# Nanobody substitutions against ThiS

A phenylalanine on a strand near the C-terminus stood out in this binding site, where several side chains of the starting nanobody gathered around its ring. The target was the sulfur carrier protein ThiS from Alteromonadaceae, and the binder was a 121-residue VHH. All structures and outcomes here were predicted by modelling, and none was measured at the bench.

Target sequence: MINIEFNGQAQSLDAELNIEQLLALHQQAPEGIAVVLNGNIVTRSEWASTKLADQAKVRVFRAIAGG

Starting nanobody: QVQLQESGGGLVQAGGSLRLSCAASGRLSGIDHMGWFRQAPGKEREFVAAIKWSDGSPNYADSVKGRFTISRDNAKNTVYLQMNSLKPEDTAVYYCAALYADSEDDAELYWGQGTQVTVSS

Numbering ran sequentially along each chain, without an antibody scheme. At the start, the binder's CDR3 lay along target F61 to I64, while CDR1, CDR2 and the framework covered target G39 to R44. Each step changed the baseline, meaning the best design so far, and was compared with it.

## E108D

Binder E108, in CDR3, rested against target I64. Computed against the baseline, E108D was flat for binding. The shorter aspartate only grazed target F61, R62 and I64, which suggested that the glutamate's packing had contributed little. The baseline was unchanged.

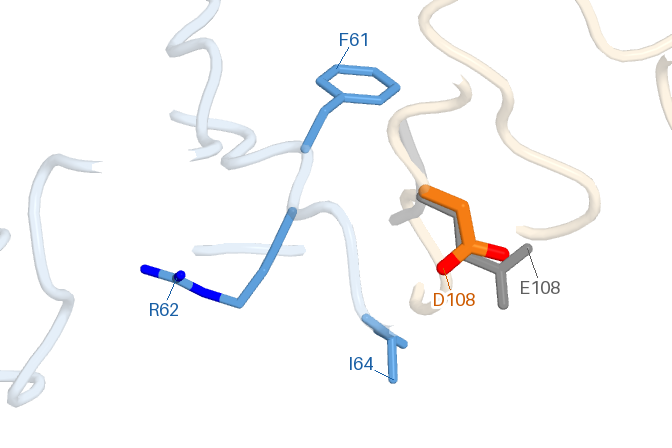
E108D beside target F61, R62 and I64, with the old side chain gray, the new one orange and target residues blue. In every panel, a dashed line is a polar contact in that particular model; the text goes by what most predictions agree on, which may be fewer bonds.

## A101Y/A107L

Both of these CDR3 alanines lay against target F61, and binder A107 also shared a backbone hydrogen bond with target R62. Given A101Y/A107L, predicted binding dropped. The variant could not be placed on the target with confidence, so its contacts were unknown. Two bulkier groups may have crowded the same ring, but neither could be blamed individually. Both were discarded.

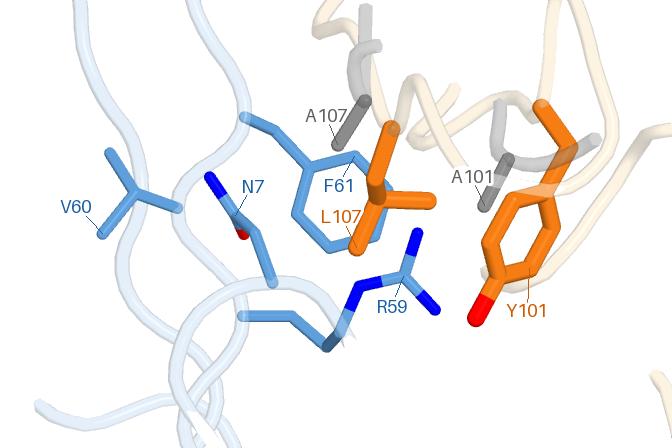
A101Y/A107L laid onto the earlier design's pose, with target N7, R59, V60 and F61.

## Y110I

Binder Y110, at the end of CDR3, leaned on target I64. The Y110I variant was predicted to perform on par with the baseline. Isoleucine made no lasting contact with the target, so the tyrosine's contact appeared dispensable. Y110 stayed.

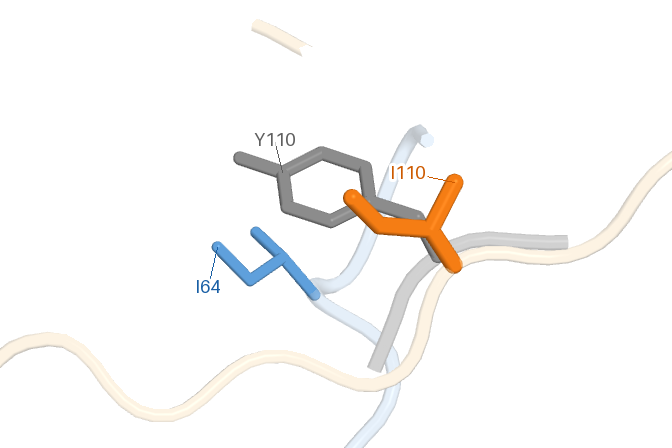
Y110I near target I64.

## N59Q

In CDR2, binder N59 hydrogen-bonded to the backbone of target I41. The model indicated that N59Q strengthened the interface. Glutamine kept that bond and also packed against target N40 and I41. Its extra methylene probably let the same amide chemistry sit more closely along this loop. The variant became the baseline.

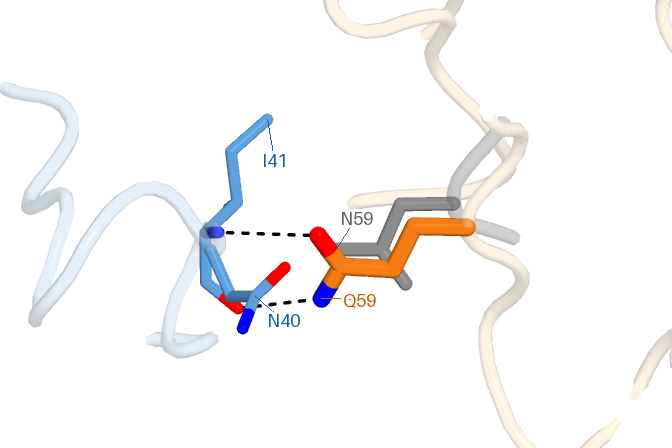
N59Q with target N40 and I41.

## L99F/L109V

Two CDR3 leucines covered the target's hydrophobic face: L99 touched target A34, I41 and F61, and L109 touched target I33, F61 and R62, with a backbone hydrogen bond to R62. In the L99F/L109V variant, the modelled interaction was weakened.

Phenylalanine additionally reached target V36, while valine lost target I33 and added a backbone bond to target I64. Binder K52 lost a hydrogen bond to target G39, although like-charge approaches to target E31 and E46 also disappeared. Enlarging one side chain and shrinking the other may have spoiled the fit, but their effects were not separated. Both leucines were retained.

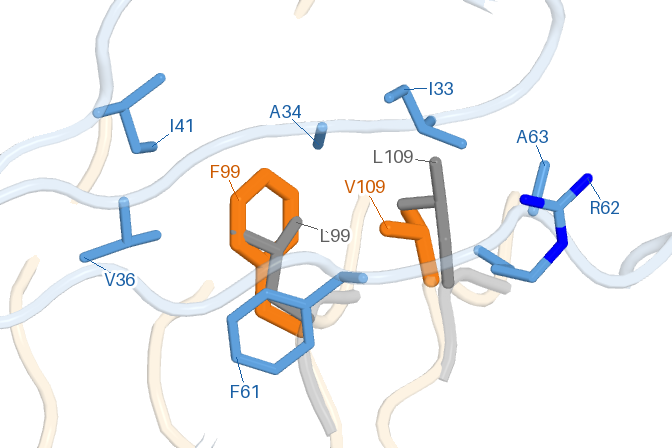
L99F/L109V among target I33, A34, V36, I41, F61, R62 and A63.

## A107P/E108I

In the baseline, binder A107 touched target F61 and binder E108 touched target I64. Of the baseline and the A107P/E108I variant, the better predicted binder was the variant.

Proline packed on target N7, V60 and F61 and made a backbone hydrogen bond with target R62, while isoleucine stayed on target I64. Wider coverage at 107, a stiffer loop or a nonpolar partner for I64 could each have helped. The pair was carried forward together.

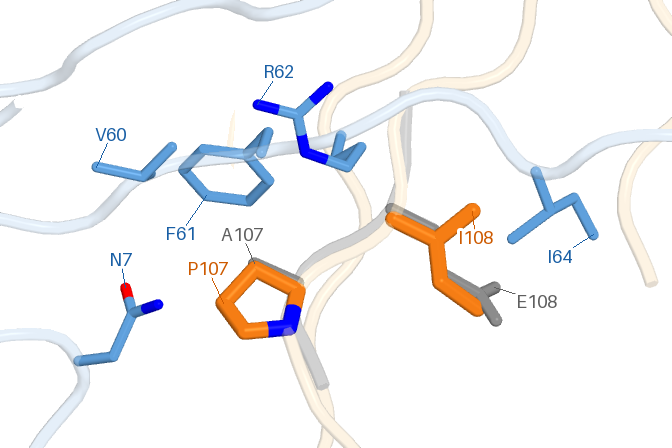
A107P/E108I with target N7, V60, F61, R62 and I64.

## L109Y

Binder L109 sat against target I33, F61 and R62 and was bonded to the R62 backbone. Compared with the baseline, L109Y was computed to be strongly negative for binding.

Tyrosine touched target I33, A34 and A63 and made backbone bonds with target R62 and I64, but no longer packed on F61 or R62. A large ring with a polar tip probably fitted poorly in space that suited an aliphatic side chain. Leucine was kept.

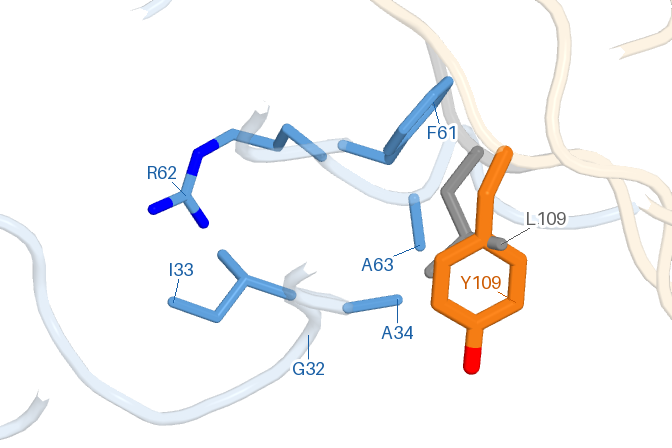
L109Y with target G32, I33, A34, F61, R62 and A63.

## L109I

The same leucine, lying on target I33, F61 and R62, was exchanged for its isomer. With L109I, expected binding stayed level. Isoleucine preserved those contacts and the backbone bond, and also touched target A34. A different branching pattern seemed acceptable at the same size and hydrophobicity. The baseline kept L109.

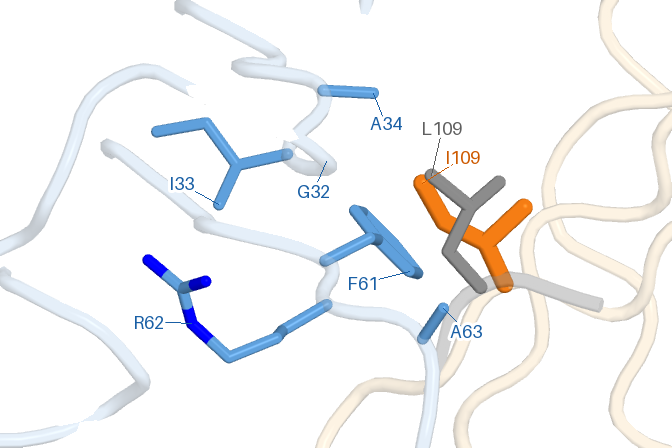
L109I with target G32, I33, A34, F61, R62 and A63.

## I108T

Binder I108 had target I64 as its packing partner. In the model, the I108T variant performed about as well as the baseline. Threonine still met I64 despite being smaller and more polar, so a large hydrophobe did not appear necessary here. I108 remained.

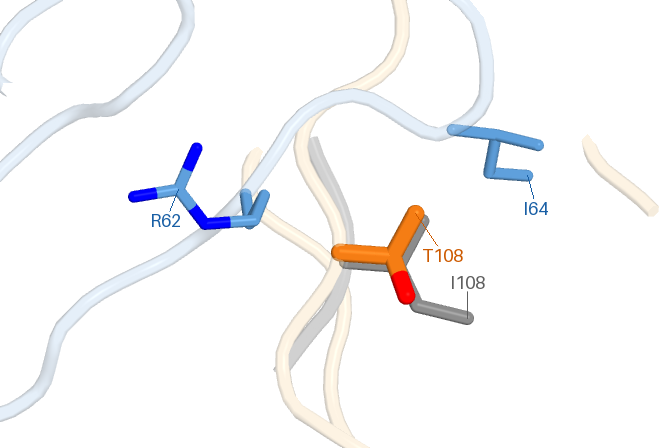
I108T beside target R62 and I64.

## Y100S

Binder Y100, in CDR3, only brushed target F61. The model suggested that Y100S left the interface intact. Serine was just as marginal a contact, consistent with the tyrosine ring doing little at the interface. The substitution was not adopted.

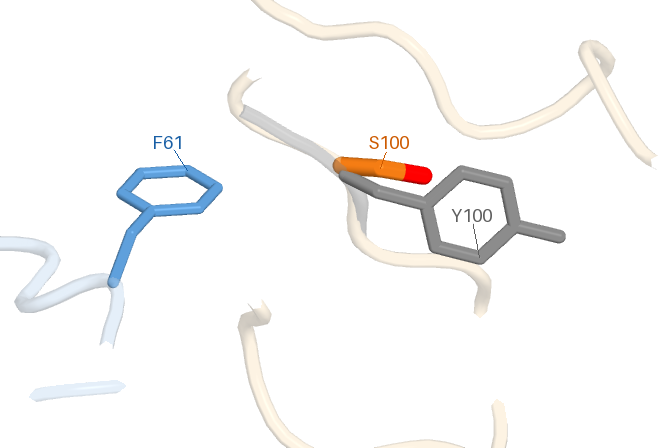
Y100S near target F61.

## P107R

Binder P107 covered target N7, V60 and F61 and shared a backbone bond with target R62. In the P107R variant, the predicted interaction was strengthened.

Arginine kept all of this and added hydrogen bonds to target N7 and the backbone of target V60. Elsewhere, binder F47 gained a backbone bond to target T43 and binder L109 reached target A34, while binder K52 lost its bond to target G39. Arginine likely suited this spot because its long stem could pack while its tip donated hydrogen bonds. R107 entered the baseline.

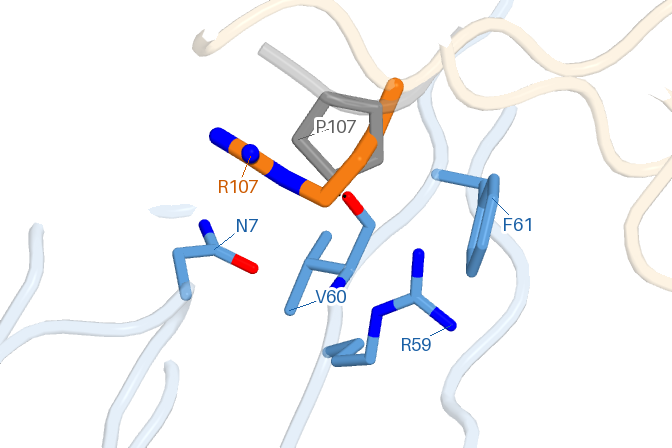
P107R with target N7, R59, V60 and F61.

## L99M/A101P

Binder L99 packed on target A34, I41 and F61, whereas binder A101 now only skimmed target R59 and F61. Between the baseline and the L99M/A101P variant, the model favored the baseline by a wide margin.

Methionine touched the same residues as leucine, and proline hardly met F61. Further along the loop, binder R107 lost its hydrogen bonds to target N7 and V60. Proline may have distorted CDR3, or the more flexible methionine may have supported it less well. Neither was kept.

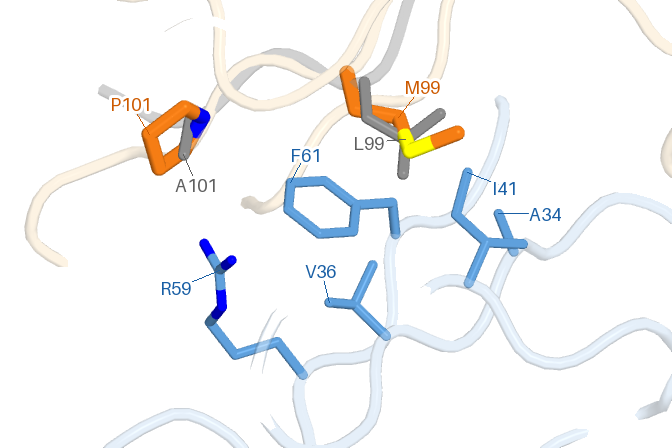
L99M/A101P with target A34, V36, I41, R59 and F61.

## K52R/A101Q

Binder K52, in CDR2, rested on target G39, and binder A101 lay at the fringe of target R59 and F61. Computed against the baseline, K52R/A101Q was positive for binding.

Arginine hydrogen-bonded to the target G39 backbone, and glutamine to target R59. Binder R107 gained packing on that same R59 but lost its bond to target V60. Both new side chains plausibly helped by reaching polar partners, though neither was tried alone. Both joined the baseline.

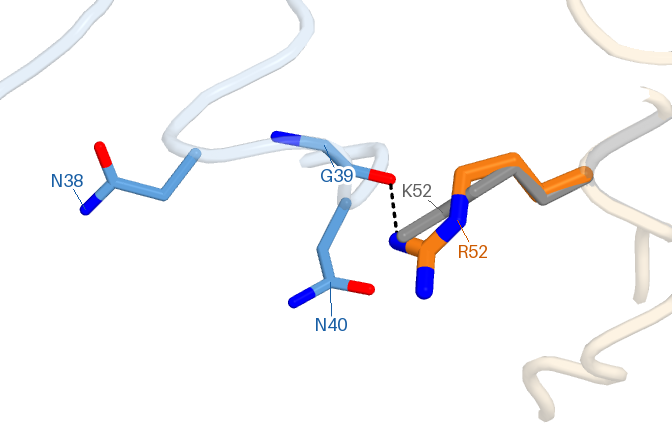
K52R with target N38, G39 and N40.

## R107A

Binder R107 hydrogen-bonded to target N7, packed on target N7, R59, V60 and F61, and shared a backbone bond with target R62. Given R107A, a return to the starting residue, predicted binding fell sharply.

Alanine retained only the F61 contact and the backbone bond. Binder F47 also lost its bond to target T43, and binder L109 its contact with target A34. As a single substitution, this was good evidence that the arginine side chain mattered in the model, perhaps partly by seating the rest of the binder. R107 stayed.

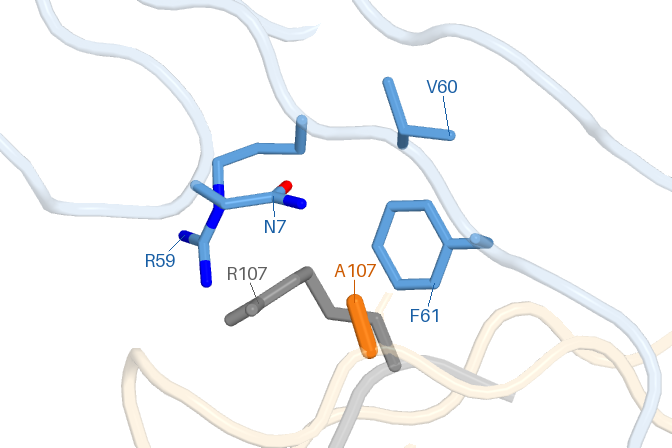
R107A with target N7, R59, V60 and F61.

## I108V

Binder I108 still lay against target I64. The I108V variant was expected to perform on par with the baseline. Valine held that contact, and binder Q101 gained packing on target F61. As with threonine, the position seemed tolerant of a smaller side chain. The baseline did not change.

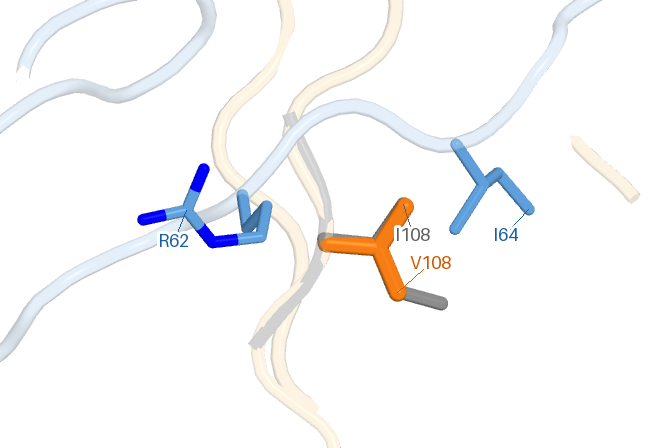
I108V beside target R62 and I64.

## L109Y with R52, Q101 and R107 present

Binder L109 now packed on target I33, A34, F61, R62 and A63, alongside its backbone bond to R62. The model indicated that L109Y greatly weakened the interface.

Tyrosine kept these contacts and added target G32. Binder R52 gained packing on target G39, and binder R107 regained its bond to target V60. However, binder E44 lost packing on target R44, and binder F47 its bond to target T43. The local contacts did not explain so large a drop. Since tyrosine fared badly in both backgrounds, with or without F61 packing, its bulk may have shifted the binder's seating. Leucine was retained.

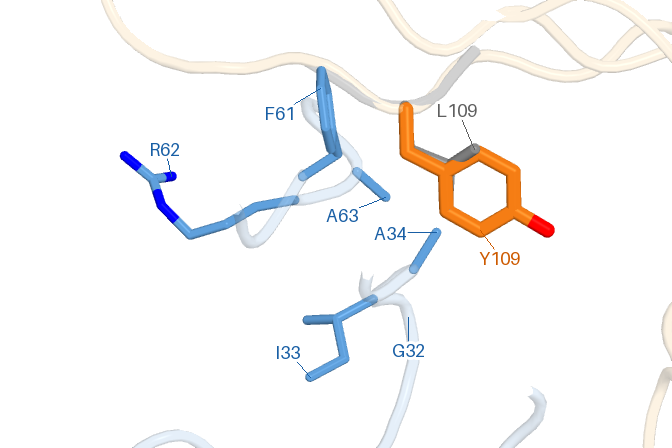
L109Y with target G32, I33, A34, F61, R62 and A63.

## The resulting design

The best design carried K52R/N59Q/A101Q/A107R/E108I relative to the start. It was predicted to bind far better than the starting nanobody, with a confidently modelled interface.

Final nanobody: QVQLQESGGGLVQAGGSLRLSCAASGRLSGIDHMGWFRQAPGKEREFVAAIRWSDGSPQYADSVKGRFTISRDNAKNTVYLQMNSLKPEDTAVYYCAALYQDSEDDRILYWGQGTQVTVSS

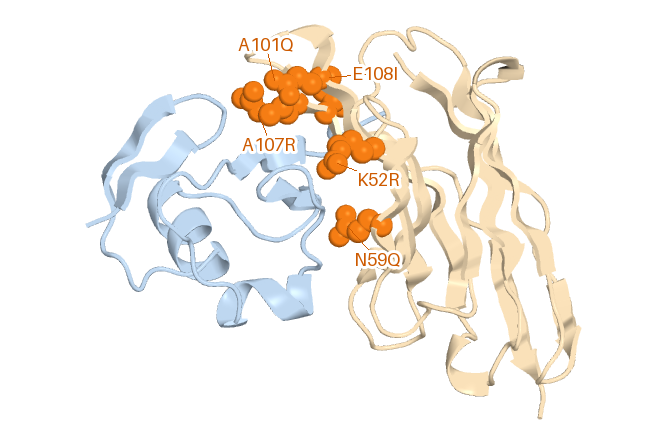
The final complex, with the target pale blue, the binder pale orange and side chains differing from the start as orange spheres.

## What the target wanted

The predictions favored aliphatic cover over target F61 and its hydrophobic neighbors, supplied by leucine at binder 99 and leucine or isoleucine at 109. Binder 107 and 109 also paired with the backbone of target R62. At 107, arginine was preferred to proline or alanine, combining packing along the strand with a hydrogen bond to target N7.

Around this core, the model favored long polar side chains: binder Q59 for the target I41 backbone and, as a pair, binder R52 and Q101 for target G39 and R59. Binder H33 and F47 packed on target I41, and binder D32 and E44 formed salt bridges with target R59 and R44, respectively, but these four were never varied. Binder positions 100, 108 and 110 tolerated the single substitutions tried.

The clearest things to avoid, according to the predictions, were tyrosine at 109 and trimming R107 to alanine. A101Y/A107L, L99F/L109V and L99M/A101P were also disfavored, although only as pairs.